A phenylalanine on a β-strand, with a methionine and an isoleucine nearby, marked the site studied on L24e, a protein of the archaeal 50S ribosomal subunit. The binder was a 125-residue nanobody, numbered sequentially rather than by an antibody scheme. Nothing was measured in the laboratory: every structure and outcome came from a computational prediction.

Target sequence: MPKCTFCGNELTKGTGKMFVHTSGKIDFFCSSKCEKNMLELKRKPLNVRWTQEYRREHKKGINIEAKAESGTEQKAQPKSSGGKK

Starting nanobody: QVQLVESGGGSVQAGGSLRLSCAASGNLSSWAIMGWFRQGPGKEREGVASIIIFFGNPYYTDSVKGRFTISQDNAKNTIYLQMNSLKPEDTAMYFCAGSYDNNVYINRPESYAYWGRGTQVTVSS

Computed backbone of the complex, before any changes:
Amino acid sequence: MPKCTFCGNELTKGTGKMFVHTSGKIDFFCSSKCEKNMLELKRKPLNVRWTQEYRREHKKGINIEAKAESGTEQKAQPKSSGGKK
Amino acid sequence: QVQLVESGGGSVQAGGSLRLSCAASGNLSSWAIMGWFRQGPGKEREGVASIIIFFGNPYYTDSVKGRFTISQDNAKNTIYLQMNSLKPEDTAMYFCAGSYDNNVYINRPESYAYWGRGTQVTVSS
Repeated sequence: MPKCTFCGNELTKGTGKMFVHTSGKIDFFCSSKCEKNMLELKRKPLNVRWTQEYRREHKKGINIEAKAESGTEQKAQPKSSGGKK
Repeated sequence: QVQLVESGGGSVQAGGSLRLSCAASGNLSSWAIMGWFRQGPGKEREGVASIIIFFGNPYYTDSVKGRFTISQDNAKNTIYLQMNSLKPEDTAMYFCAGSYDNNVYINRPESYAYWGRGTQVTVSS
């Protein structure tokens, strides 16, 4: 069962879209939202809270954050966008 | 153990037709993408046709568009390559390939994890 390249959720039969780049790379998207996030806005799934990649890393990163409280990569607390751009 | 078994190769005159089959172990619906690659003497393996199993969309290299048709039969766990209007330059060993995930490049053989042993297609002028 294919998964969305951006959010990681499984596609539902009869829905979704795919995009094949000129390089041959294949992207599956469950919606136009995910397509725009990846292709237009150039966001990385790891940096977007509602993706499976983000959740997977931050579920494990809870231990990393706690361990490296004093100087950690987590300081990003997804710093989210906090208007960063 | 994953197996891909090709059949249907052989010799044919230019202008003729052949149909290749690739039987996959397990359910075809478990594959994300499957396709056919070919390698001629002294050449690199190149993509011929691929099919995105979930969507059913076929993709073809330019040199075979309009002549070759890839299809799938989920009930038989098999994909096919119908080759029409064959030319001598189509002579090659044809390989079935597949991947369970979509982290592949459709025409890059090194991105596919599973391969058949190949079937020879020879087109004589």

At the outset, the nanobody's CDR2 covered the target's M18, I26 and F28 and its loop from L11 to G16, while CDR3 lay along target residues S23 to I26.

The first design made the edit L28I in CDR1, where the leucine had no stable contact with the target. It was predicted to be harmless. The isoleucine also stayed clear of the interface, and the starting design was kept.

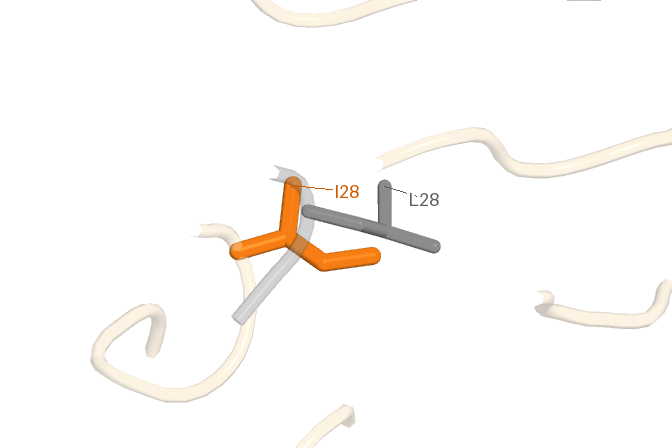
L28I, with no target residue near enough to draw; close-ups show old side chains in gray, new ones in orange and target residues in blue. Dashes in these pictures mark polar contacts in a single prediction; a bond that most other predictions lack is treated as absent in the text.

The next design paired F55L in CDR2 with N102L in CDR3. F55 had rested against the target's L11, G16, K17, M18 and F28, and N102 against F28. Predicted binding was essentially unchanged, and neither edit was retained. Both leucines touched target P2 and F28, and L55 kept L11, so new nonpolar contacts may have offset those lost with the ring.

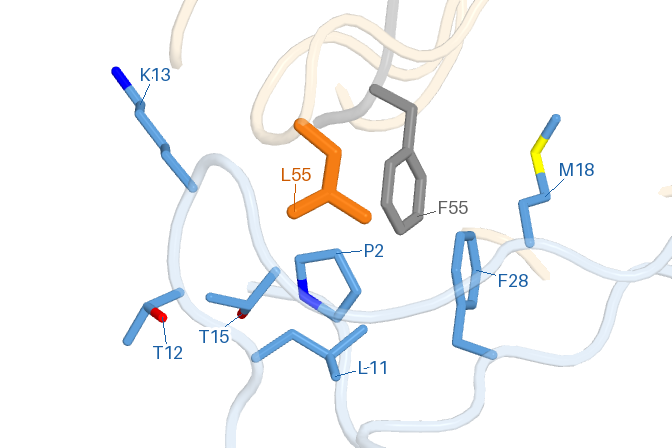
F55L among target residues including P2, L11, M18 and F28.

F55Y was then combined with I106V in CDR3. F55 occupied the pocket just described, while I106 touched target G24 and I26 and formed a backbone hydrogen bond with G24. The design was predicted to bind more weakly. No reliable pose emerged, so the added hydroxyl and the shortened side chain remained equally plausible causes.

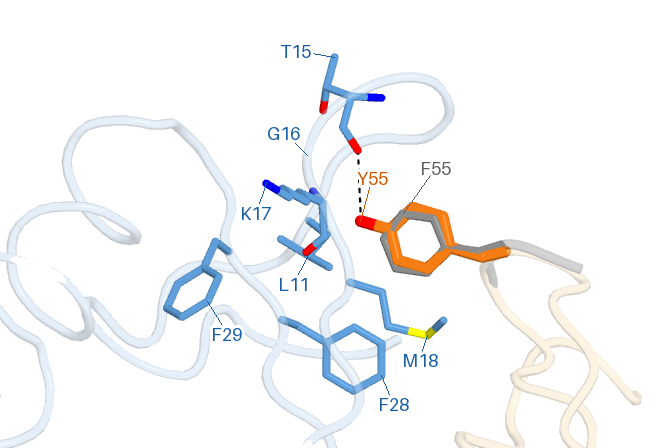
F55Y beside target L11, G16, K17, M18 and F28.

V104L and Y105D altered neighbouring CDR3 residues. The valine had only grazed target G24, K25 and I26, whereas the tyrosine lay against S23, G24 and K25. Together the edits were predicted to impair binding. The pose became uncertain, perhaps because leucine crowded the strand or aspartate could not replace the ring's broad surface.

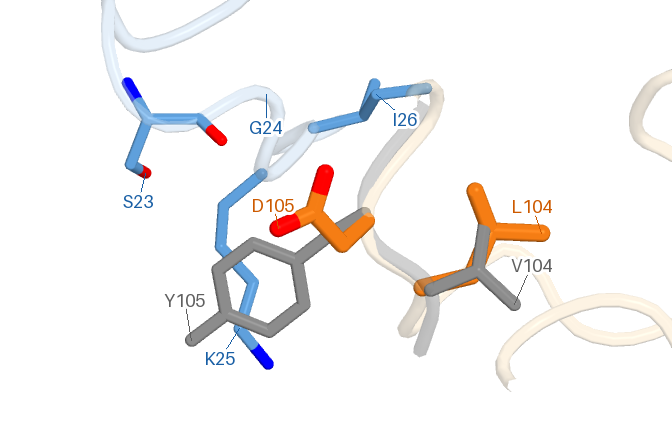
V104L and Y105D along target S23, G24, K25 and I26.

R108H replaced a CDR3 arginine that just brushed target S23. The prediction was that this edit was harmless, and it was not adopted. Histidine was similarly peripheral, and a new hydrogen bond from binder N102 to target T5 brought no evident benefit.

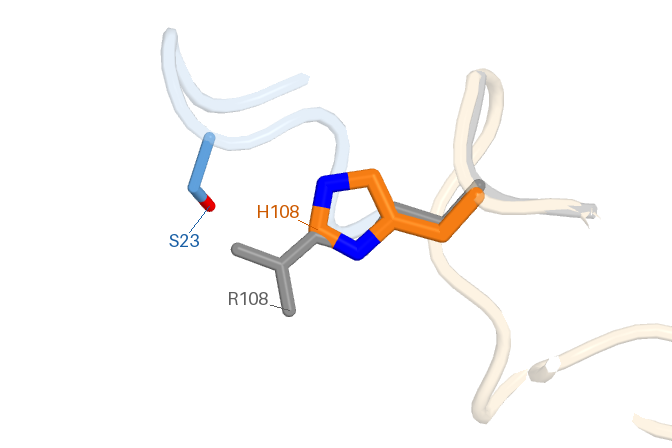
R108H near target S23.

I52F enlarged the CDR2 residue that sat on the target's M18, I26 and F28. It was predicted to be harmful. The complex could not be modelled with confidence, suggesting that the patch needed a particular shape as well as hydrophobicity.

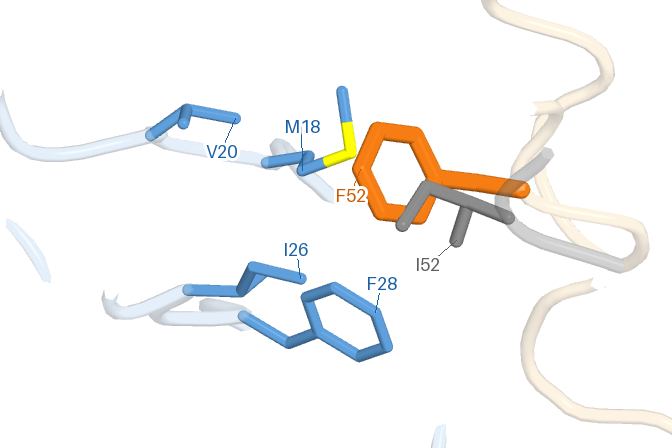
I52F facing target M18, V20, I26 and F28.

In CDR1, I33N put an amide in place of an isoleucine that lightly touched target I26. Weaker binding was predicted, with no dependable pose. So marginal a contact hardly explained this; the isoleucine may also have supported the nanobody's own loops.

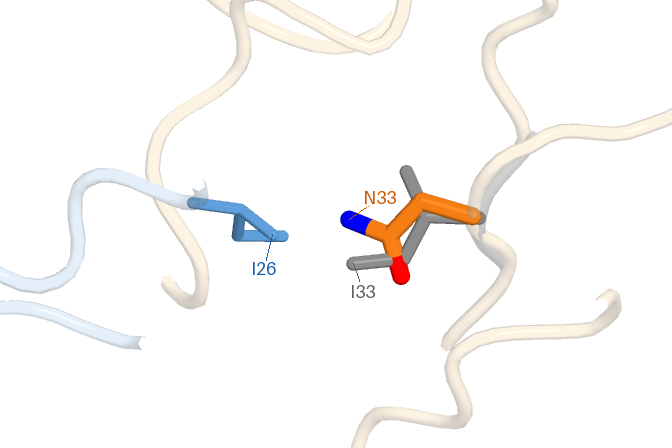
I33N near target I26.

The following design joined N57R in CDR2 with V104A. N57 had contacted target M18, and V104 skimmed G24 to I26. The pair was predicted to improve binding, and this became the best design so far. R57 still lay on M18, A104 formed a backbone hydrogen bond with target I26, and binder I33 settled against I26 too. A smaller side chain plausibly let CDR3 approach the strand, although the arginine's share could not be separated.

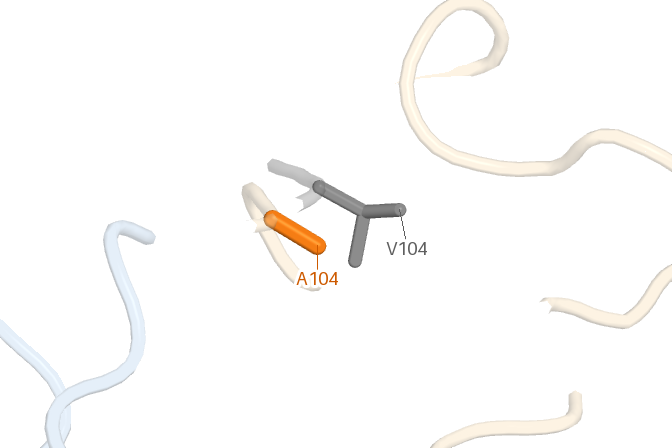
V104A, with the old binder laid onto the new pose and no target residue near enough to draw.

On that background, I33L and Y59R changed the CDR1 residue now resting on target I26 and a CDR2 tyrosine covering M18 and V20. The combination was predicted to be harmful and yielded no trustworthy pose. Arginine may have suited the nonpolar surface poorly, or position 33 may have needed isoleucine's branching.

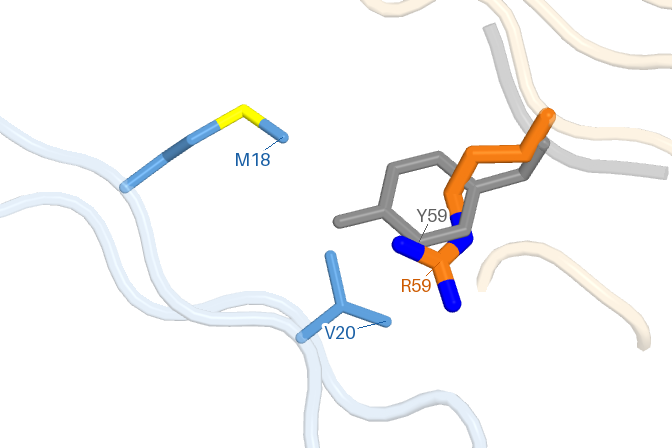
Y59R beside target M18 and V20.

F54Y and F55Y added a hydroxyl to each CDR2 phenylalanine. F54 had touched target M1, P2, L11 and K13, and F55 spanned L11, G16 to M18, and F28. This design was predicted to bind more weakly. Y54 kept only P2 and hydrogen-bonded to the backbone of target G14, while Y55 kept M18 and F28. Both lost L11, as though the hydroxyls had drawn the rings out of their nonpolar seats.

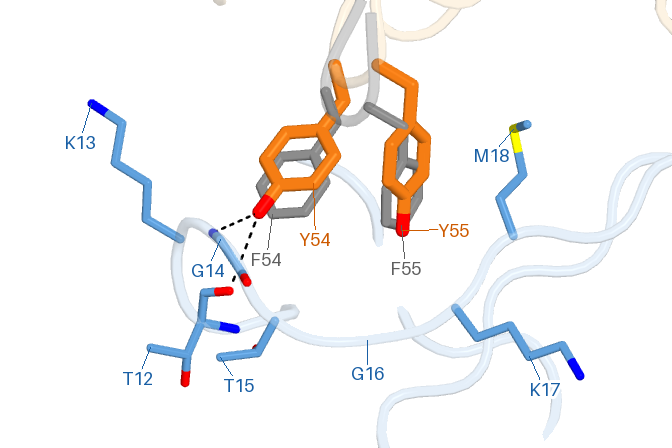
F54Y and F55Y against target residues T12 to M18.

N103D and I106Y came next, both in CDR3. N103 had hydrogen-bonded to target K25, and I106 lay on G24 and I26. Tighter binding was predicted, and both edits joined the best design so far. D103 formed a salt bridge with K25. Y106 preserved the isoleucine's contacts, including the backbone bond to G24, and reached target V20. Binder N107 gained a hydrogen bond to the S23 backbone, while I33 left I26. Charge pairing, wider packing or both could have been responsible.

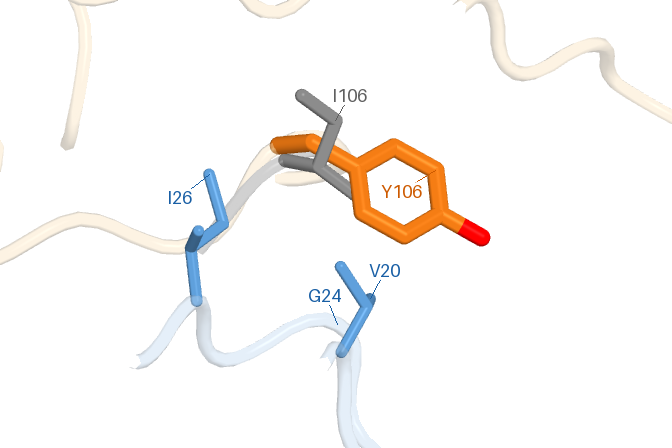
I106Y with target V20, G24 and I26.

I52K placed lysine where isoleucine met target M18, I26 and F28. It was predicted to impair binding severely, and no credible pose was found. Burying a charge among three hydrophobic side chains was probably costly.

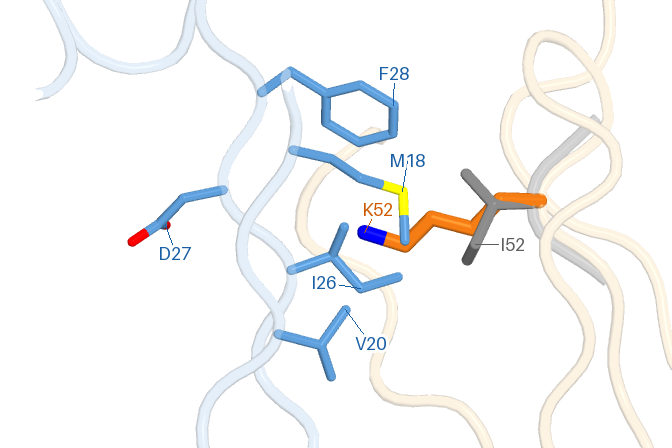
I52K near target M18, I26 and F28, with the variant laid onto the earlier design's pose.

Y105R exchanged the ring lying along target S23, G24 and K25 for arginine. This was predicted to be very harmful. With no reliable pose the cause was uncertain, but loss of flat packing would fit both this design and the earlier one containing Y105D. Repulsion from K25 may have added to the cost here.

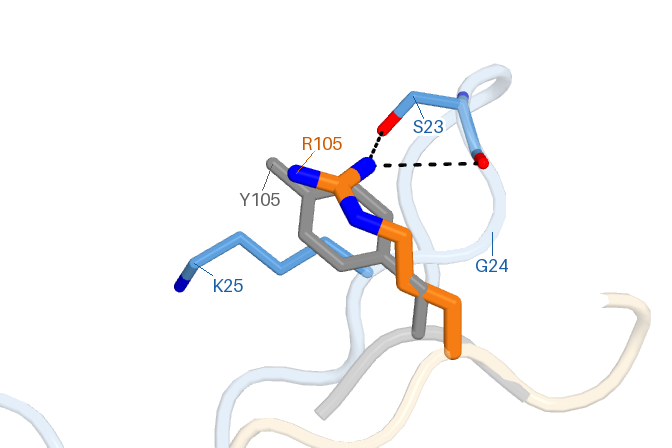
Y105R alongside target S23, G24 and K25.

I52L and F55Y together altered the two CDR2 residues that shared target M18 and F28. The design was predicted to bind far more weakly, and its pose was unresolved. Leucine's different branching may have fitted badly, but every design containing F55Y had fared poorly, so neither edit could be singled out.

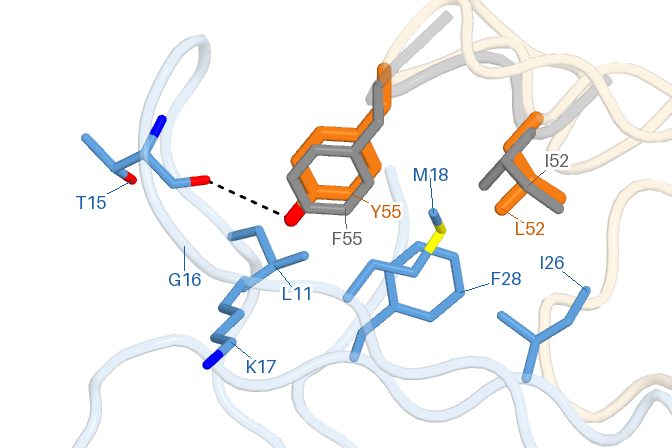
I52L and F55Y around target L11, M18, I26 and F28.

A32I enlarged a CDR1 alanine that had no lasting target contact. The edit was predicted to be helpful and was carried into the best design so far. I32 packed against target P2 and F28, apparently filling unused space at the edge of the hydrophobic patch. Binder N102 moved from F28 to target K3, and Y106 lost its contact with I26.

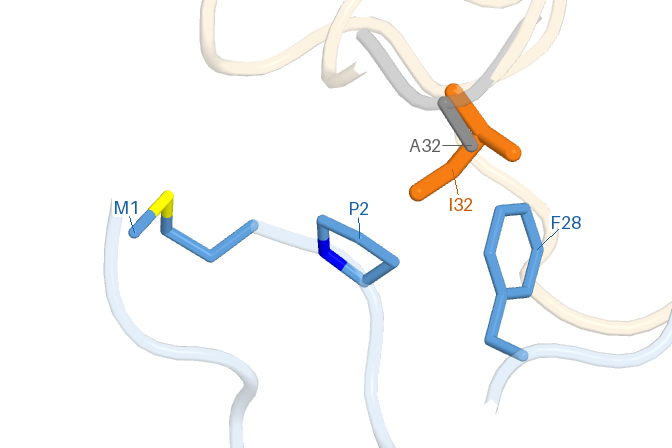
A32I next to target M1, P2 and F28.

Y106P replaced the tyrosine that covered target V20 and G24 and made a backbone hydrogen bond with G24. It was predicted to impair binding. Proline touched only target I26, and binder Y105 and N107 both lost S23. Lacking the amide hydrogen that isoleucine and tyrosine share, proline probably broke the backbone pairing and displaced its neighbours.

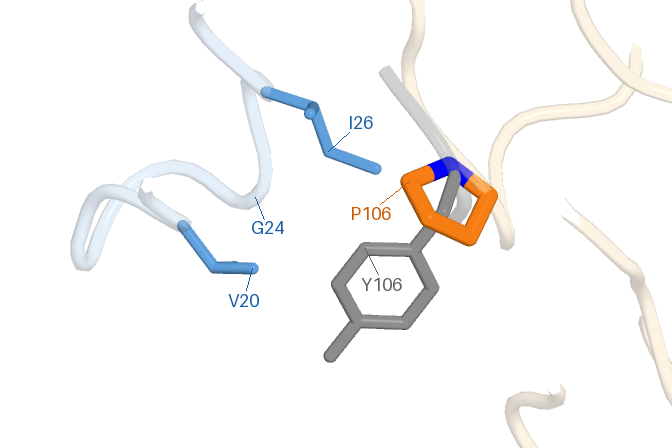
Y106P near target V20, G24 and I26.

N102T shortened the asparagine that now lay against target K3 and hydrogen-bonded to its backbone. The design was predicted to bind more weakly. Threonine touched target F28 instead, presumably unable to reach K3. Leucine had been tolerated here alongside F55L, but that was before I32 occupied F28 and N102 turned toward K3.

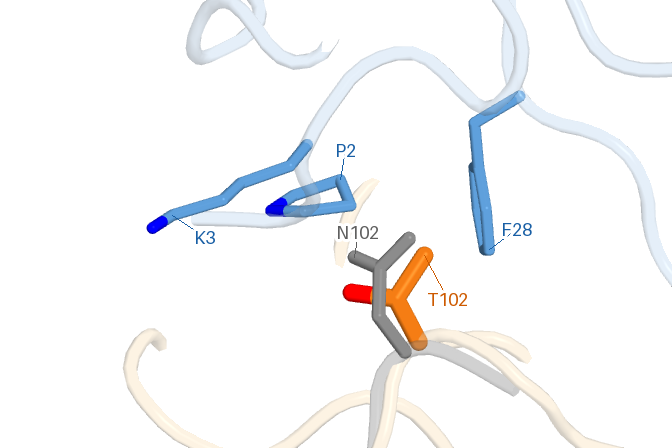
N102T among target P2, K3 and F28.

The best design overall therefore carried A32I, N57R, N103D, V104A and I106Y. It was predicted to bind far more tightly than the starting nanobody, although its modelled interface was only moderately confident.

Final nanobody: QVQLVESGGGSVQAGGSLRLSCAASGNLSSWIIMGWFRQGPGKEREGVASIIIFFGRPYYTDSVKGRFTISQDNAKNTIYLQMNSLKPEDTAMYFCAGSYDNDAYYNRPESYAYWGRGTQVTVSS

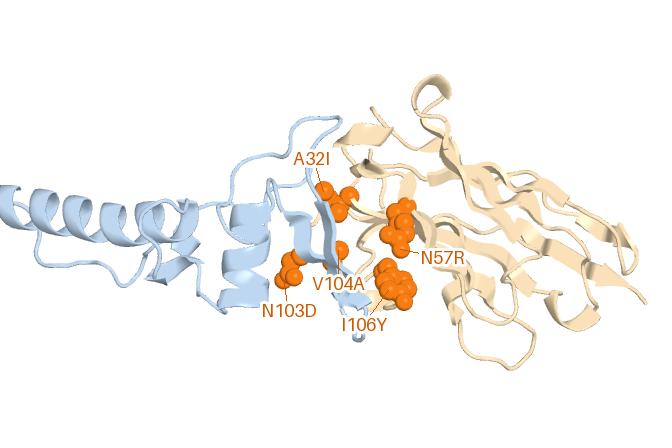
The whole final complex, with the target in pale blue, the binder in pale orange and side chains differing from the start as orange spheres.

The predictions favored closely fitted nonpolar cover for the target's M18, I26 and F28 and the adjoining P2 and L11. On the binder, this meant isoleucine at 32 and 52 and phenylalanine at 54 and 55, with I33 retained and R57 and Y59 lying over M18. Along the target's S23 to I26, they favored backbone hydrogen bonds from a small residue at binder position 104 and a tyrosine at 106, with Y105 packed between them. Polar side chains suited the rim, where binder N102 met the K3 backbone and D103 could pair with K25, though that salt bridge was not among the final model's contacts. The predictions argued against charge or a ring at 52, asparagine at 33, charge at 105, proline at 106, threonine at 102 and, with less certainty because the edits were always paired, tyrosine at 54 or 55.